# Nanobody variants against an Actinomycetes carrier domain

The surface that the binder covered was a stretch of helices and adjoining loops on a carrier domain-containing protein from Actinomycetes, with a mixture of hydrophobic, polar and acidic side chains. The binder was a nanobody (VHH) of 124 residues. All structures and outcomes described here were computed from predictions of the binding interface, and none was measured.

Target sequence: MKVSTQDQVAAVWRELLEVDTVAVDEDFFELGGHSMLAVQVLYRLTELTGVELELEDFFELGTVAEVAAELDRLRAGRPAAEPVFEGEL

Starting nanobody: DVQLVESGGGLVQAGGSLRLSCAASGFTISEDFMYWGRQAPGKGREWVSGIVGSRGLTAYASSVKGRFTISRDNAKNTLYLQMNNLKPEDTALYYCARLDLSDGYRFSEELIHWGQGTQVTVSS

Structure prediction before any mutation:
């Protein structure tokens, strides 16, 4: 079974905030997040999901649940990357 | 040439208020990630509050939420921190900082521009 987007986001937050558990509705900055951690979170989430959030939007979303929902929305609304065929034929 | 100059620190009694200013030059604060940090004697640096983007979205450390207010005056290119109901544990060197994201999120500490700081001392 694939790990959900929410599970992926929660895992990143636990790792970078160095906490054992994260409630999905707790705000990143209330959990001890700060400027550089926010940037590192966004970089890590882009690597995991292929979707880029803007830092300003991250500030507005703020929680694991909201970030995961926005990542899912962006992924569902984004056209699939076109395949590239090299040496075709 | 990026410069950040903090002012407004001082000695204040517990329960008092101070307003810190950070005059910025060499860049426009309205489009960057600006923040206040502090360093108490014998402790590491602690992030206090940040303001980001043209919408001016703000966030606060839990220890100061409800007591401190970050703001900016884009016309004066100046960042502020209004500190109310000050406590002795708020005693620290307060500094403003800019996180320069123009070249992406890579290796981040070299992208932070710091002011020299202004001392806040809260007596009990």
């Amino acid at each position: 079974m694939k790990v959900s987007t929410q599970d992926q986001v929660a895992a990143v937050w636990r790792e970078l905030l160095e906490v054992d558990t994260v409630a999905v509705d707790e705000d990143f900055f209330e959990l001890g997040g700060h400027s550089m951690l926010a940037v590192q979170v966004l970089y890590r989430l882009t690597e995991l999901t292929g979707v880029e959030l803007e830092l300003e939007d991250f500030f507005e979303l703020g929680t694991v649940a909201e970030v995961a929902a926005e990542l899912d929305r962006l992924r569902a609304g984004r056209p699939a990357a076109e395949p590239v065929f090299e040496g075709e034929l | 040439d990026v410069q950040l100059v903090e002012s407004g620190g001082g000695l204040v009694q517990a329960g008092g208020s101070l307003r810190l200013s950070c005059a910025a030059s060499g860049f426009t604060i309205s489009e960057d990630f600006m923040y206040w940090g502090r360093q108490a004697p014998g402790k590491g640096r602690e992030w206090v509050s940040g303001i980001v983007g043209s919408r001016g979205l703000t966030a606060y450390a839990s220890s100061v939420k409800g007591r401190f207010t970050i703001s900016r005056d884009n016309a004066k290119n100046t960042l502020y921190l209004q500190m109310n109901n000050l406590k002795p544990e708020d005693t620290a060197l307060y500094y403003c900082a800019r996180l320069d994201l123009s070249d992406g999120y890579r290796f981040s500490e070299e992208l932070i521009h710091w002011g020299q700081g202004t001392q806040v001392t809260v007596s009990s």

Residues are numbered sequentially along each chain, without an antibody numbering scheme. Every change was made in the binder, and each step was compared with the parent sequence, meaning the best design up to that point. The starting nanobody could not be placed on the target with confidence.

## 1. G53P

Introduced into CDR2, G53P compromised the predicted affinity. Proline restricts a backbone that glycine leaves flexible, but neither version had a reliable pose, so the cause remained unknown. The parent sequence was kept.

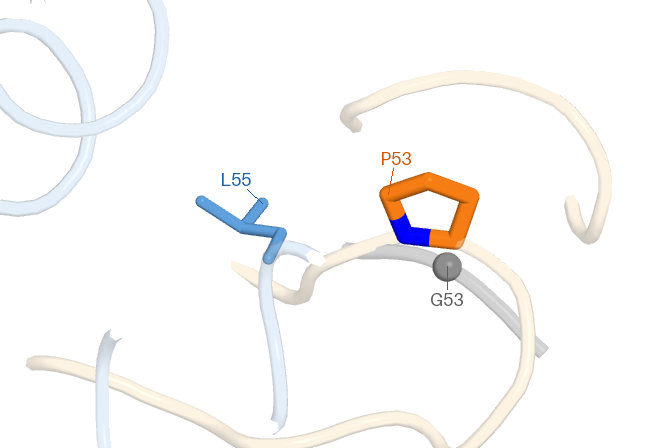
G53P near target L55, with the old binder laid onto the new pose, the old residue in gray, the new one in orange and the target's in blue. Only one of the repeated predictions is pictured each time, with dashes for its possible hydrogen bonds; the text counts only contacts that most of the models share.

## 2. S54R and Y105F

The bottom line on S54R with Y105F was poorer predicted binding. The pair added a long, positive side chain to CDR2 and removed a hydroxyl from CDR3. There were no trustworthy contacts to separate their effects, and both were dropped.

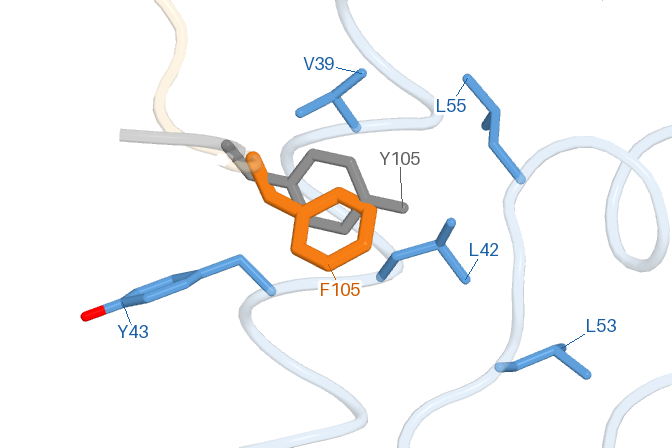
Y105F with target V39, L42, Y43, L53 and L55.

## 3. G50K

With G50K installed, the nanobody was predicted to be an inferior binder. Lysine brought bulk and charge to a CDR2 position that had no side chain before. The placement remained too uncertain to show whether either mattered, and G50 stayed.

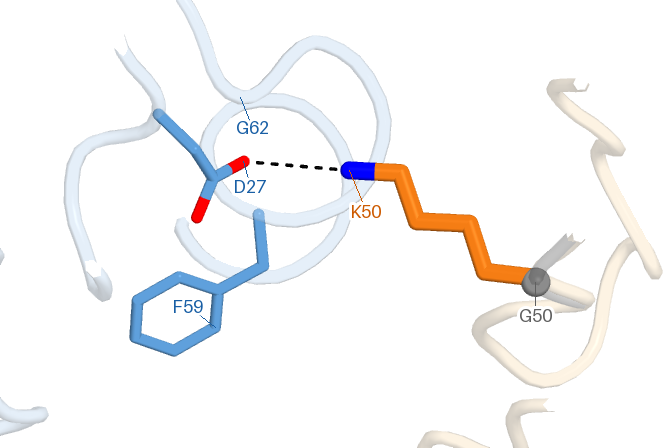
G50K near target D27, F59 and G62, with the old binder overlaid on the new pose.

## 4. G53D and Y105M

When G53D and Y105M were introduced, the computed verdict for binding was impairment. CDR2 gained a negative charge, while CDR3 exchanged an aromatic ring for a flexible chain. No dependable pose emerged to explain the result, and neither change was kept.

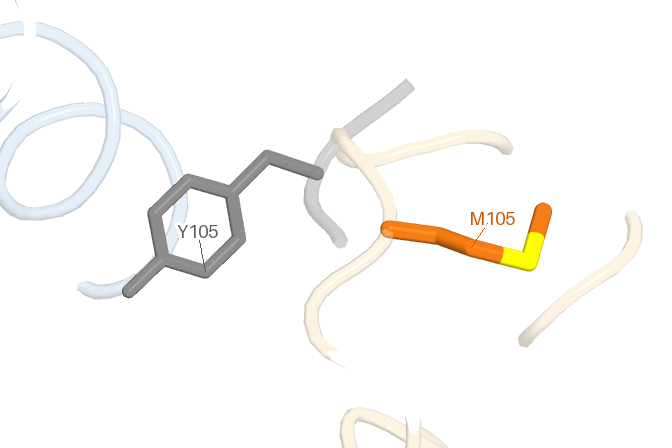
Y105M, with the old binder overlaid on the new pose and no target residue close enough to draw.

## 5. S54K and L57R

Introduced together, S54K and L57R lowered the expected affinity. Both added positive charge to CDR2, which might have seemed suitable for an acidic target. Opposite charges help most when held close together, however, and this variant had no settled position. The parent sequence stood.

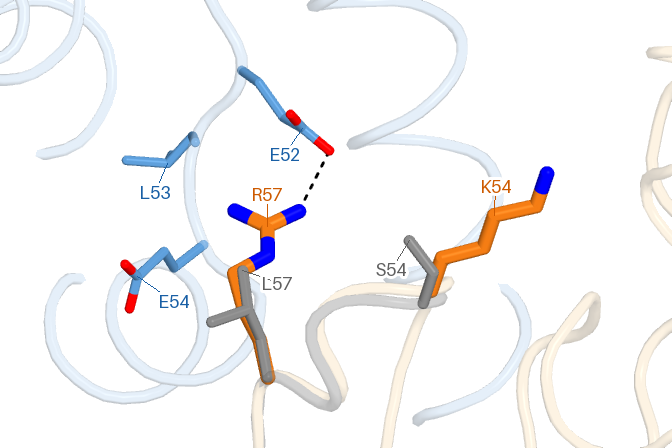
L57R and S54K near target E52, L53 and E54, with the old binder overlaid on the new pose.

## 6. F33R and G56D

For F33R with G56D, the bottom line was poorer modelled binding. Charged residues replaced a hydrophobic ring in CDR1 and a flexible glycine in CDR2. The complex was again too uncertain to interpret, and the pair was discarded.

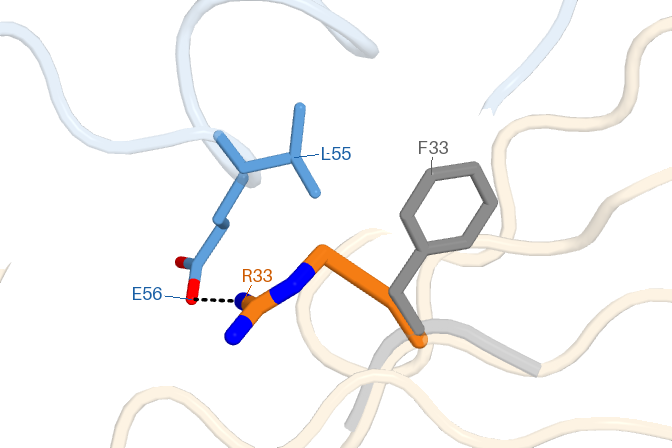
F33R near target L55 and E56, with the old binder overlaid on the new pose.

## 7. Y105G

With Y105G installed, the design was an inferior binder in the prediction. Removing the side chain took aromatic surface from CDR3 and may have loosened the loop, although no reliable contacts were available to confirm this. Y105 was retained.

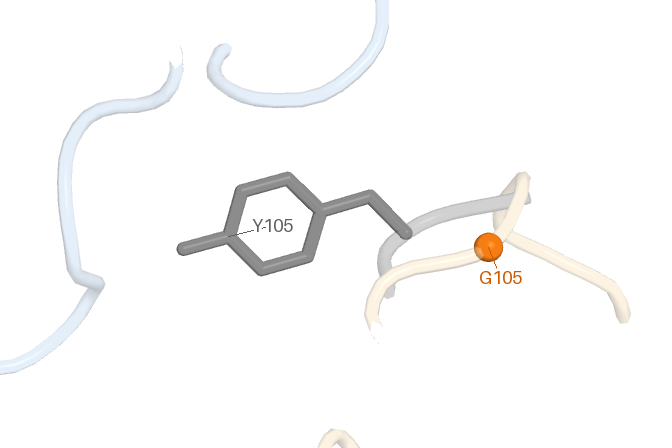
Y105G, with the old binder overlaid on the new pose and no target residue within drawing distance.

## 8. Y35T and Y105F

When Y35T and Y105F were introduced, the predicted verdict was impaired binding. A small, branched polar residue replaced the CDR1 tyrosine, and the pose stayed unresolved. Y105F had now appeared in two unfavorable pairs but never alone, so it could not be assigned the blame. Both changes were dropped.

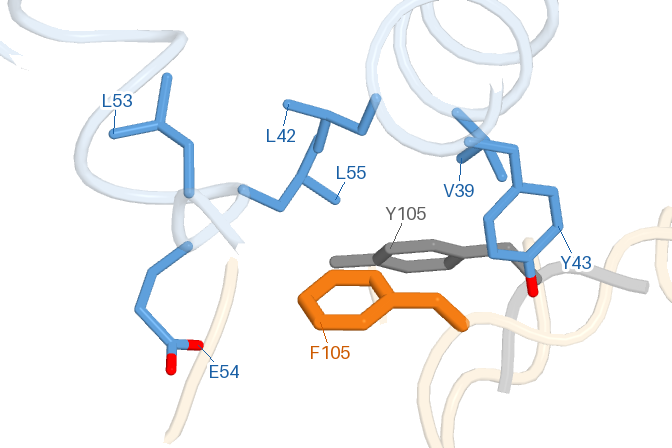
Y105F with target V39, L42, Y43, L53, E54 and L55.

## 9. L57V

Introduced into CDR2, L57V improved the predicted affinity. The nanobody now took a well-defined position, with V57 resting against target E56, F59 and E60, all helical residues.

Valine is shorter than leucine and branches closer to the backbone. Its compact shape may have suited the space beside the target's phenylalanine ring and the carbon stems of the glutamates, though there were no reliable earlier contacts to compare. L57V entered the parent sequence.

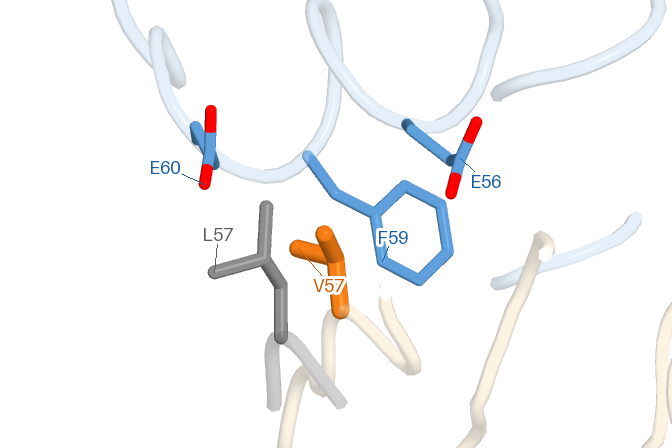
L57V with target E56, F59 and E60.

## 10. Y35N

The bottom line on Y35N was improved predicted binding. In CDR1, the tyrosine had only grazed target S35 and M36, whereas asparagine formed a hydrogen bond to target S35. Elsewhere, binder Y105 gained a hydrogen bond to the backbone of target L53.

A short amide probably matched the serine hydroxyl better than a large ring that made little contact. Y35N was carried forward alongside L57V.

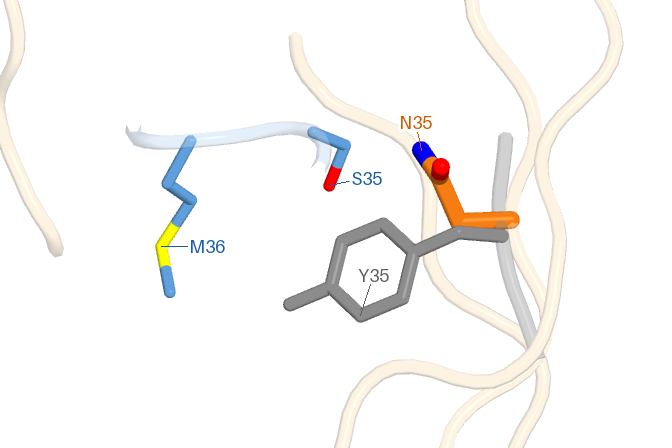
Y35N with target S35 and M36.

## 11. V57L

With V57L restoring the starting residue, the nanobody was modelled as an inferior binder. Leucine touched target E56, F59 and E60 just as valine had, so the local partners did not explain the difference. Farther away, binder R106 lost its contact with target Y43, suggesting that the longer side chain may have shifted how the nanobody sat. V57 stayed.

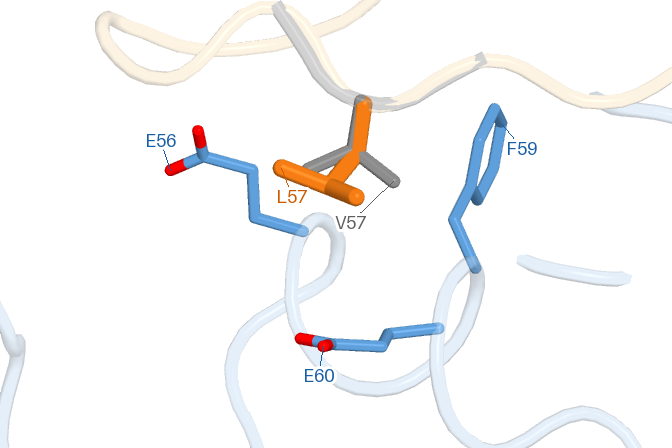
V57L near target E56, F59 and E60, with the old binder overlaid on the new pose.

## 12. F33Q

When F33Q was introduced, the computed verdict for binding was impairment. The CDR1 phenylalanine had lain against target S35, V39, L55 and F59. Glutamine still touched target S35 and L55 and hydrogen-bonded to the serine, but no longer reached target V39 or F59. Binder Y105 gained a hydrogen bond to target E54 and lost contact with target E52.

The new hydrogen bonds apparently did not compensate for placing a polar amide in a largely hydrophobic patch. The parent sequence kept F33.

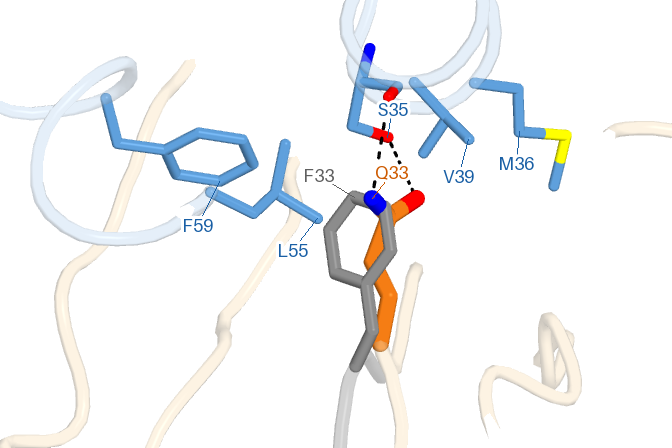
F33Q with target S35, M36, V39, L55 and F59.

## 13. N35F and L101W

Introduced as a pair, N35F and L101W compromised the predicted affinity. Binder position 35 traded its hydrogen bond to target S35 for packing against target M36. In CDR3, W101 kept the leucine's contact with target V39 and extended to target L42, while binder F107 also met target V39. Binder Y105, however, lost its contacts with target L42 and E52 and its hydrogen bond to the backbone of target L53.

The tryptophan may have displaced Y105, or the loss of the asparagine's bond may have mattered more. The pair left this unresolved and was not kept.

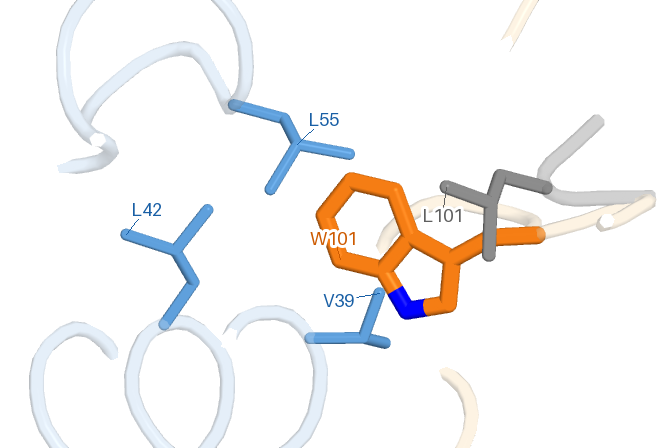
L101W with target V39, L42 and L55.

## 14. V57R

The bottom line on V57R was poorer expected binding. Arginine preserved the packing against target E56 and F59 and formed a salt bridge with target E60, which valine had simply touched. These contacts alone did not account for the decline. As with leucine, a longer side chain may have fitted less well, and a surface salt bridge often gives little net benefit. V57 remained.

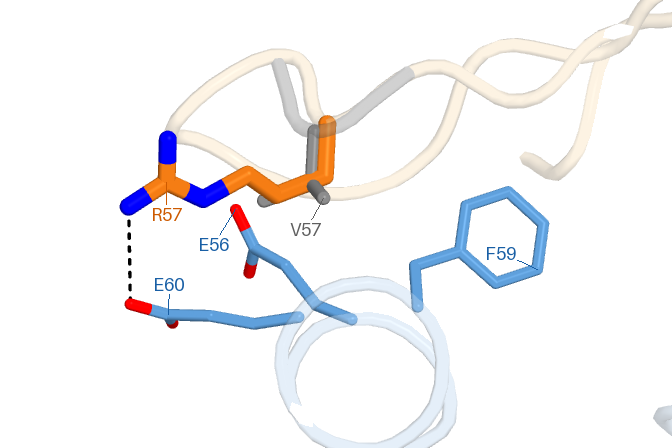
V57R with target E56, F59 and E60.

## 15. A59W

With A59W installed, the nanobody was predicted to be a superior binder. The CDR2 alanine had touched target F29 and F59. Tryptophan kept these partners, spread onto target H34 and S35, and hydrogen-bonded to the serine. Its broad ring and polar NH plausibly made use of surface that alanine could not reach.

Other contacts shifted too. Binder W47 exchanged target F29 for target M36, and binder L99 reached target S35. The salt bridge from binder K65 to target E30 disappeared, as did the contact between binder Y105 and target L55. A59W joined the parent sequence.

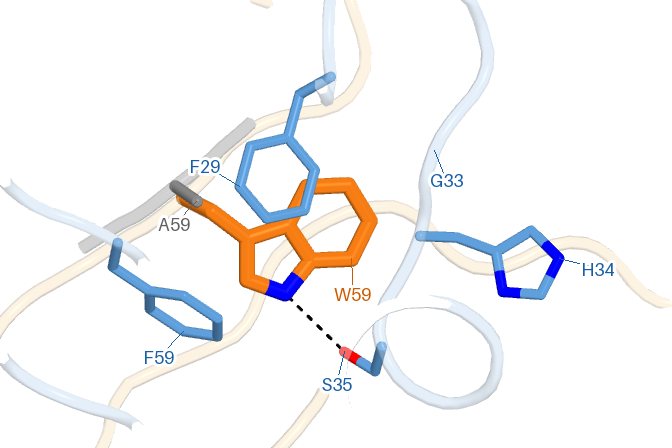
A59W with target F29, G33, H34, S35 and F59.

## 16. F33L and W59R

When F33L and W59R were introduced, the predicted verdict for binding was improvement. L33 kept contact with target S35 and L55 but gave up target V39 and F59. R59 lost the tryptophan's contacts with target H34 and S35 while still lying against target F29 and F59. It added a salt bridge to target D27 and a hydrogen bond to the backbone of target F59.

In the framework, W47 left target M36, returned to target F29 and hydrogen-bonded to target S35, and K65 recovered its salt bridge to target E30. Binder L99 lost contact with target S35, and binder L101 with target V39.

Arginine's long stem and charged tip seemed suited to aromatic residues bordered by an acid. Leucine shed the same contacts as glutamine had in step 12, so nonpolar character may have mattered more than reach at binder position 33. Neither change was tested alone, and both were carried forward.

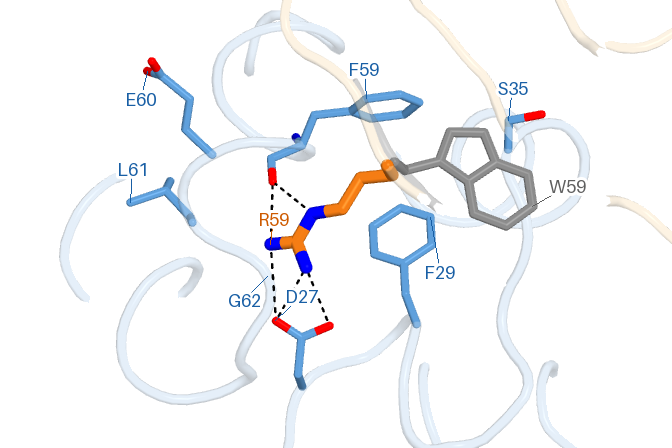
W59R with target D27, F29, S35, F59, E60, L61 and G62.

## The best design

The design from step 16 ranked highest, with far better predicted binding than the start and a confidently modelled interface. Relative to the starting nanobody, it carried F33L, Y35N, L57V and A59R.

Final nanobody: DVQLVESGGGLVQAGGSLRLSCAASGFTISEDLMNWGRQAPGKGREWVSGIVGSRGVTRYASSVKGRFTISRDNAKNTLYLQMNNLKPEDTALYYCARLDLSDGYRFSEELIHWGQGTQVTVSS

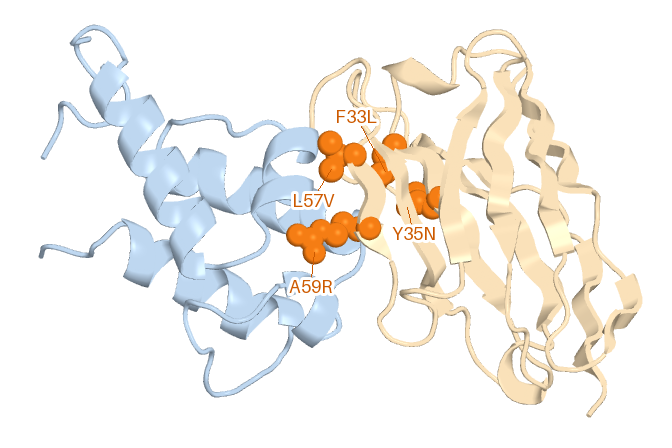
The whole final complex, with the target in pale blue, the binder in pale orange and the side chains that differ from the start as orange spheres.

## What this target wants from a binder

The predictions favored nonpolar side chains over the target's hydrophobic helical surface. Binder L33 and V52 met target L55, while V52 and V57 met target F59. In CDR3, L99, F107 and I112 gathered around target M36. Binder Y105 lay against target L42, E54 and L55, with hydrogen bonds to that glutamate and to the backbone of target L55. Target S35 offered a polar anchor for binder N35 and W47.

The favored design answered the target's acidic residues with well-placed positive charges. Binder R55 paired with target E56, D57 and E60, R59 with target D27, and K65 with target E30. The backbone of binder S54 and R55 also hydrogen-bonded to target E56.

Among the binder positions varied, the clearest predicted preferences were compact valine at 57, a short hydrogen-bonding amide at 35, and a large side chain capable of both packing and polar bonding at 59. Arginine there, combined with leucine at 33, ranked best. The predictions disfavored leucine or arginine at 57, glutamine at 33, lysine at 50, proline at 53 and glycine at 105, and no variant that replaced Y105 came out ahead. An added hydrogen bond or salt bridge was not sufficient for better predicted binding, as F33Q and V57R showed, probably because the side chain also had to suit its surroundings in size and polarity.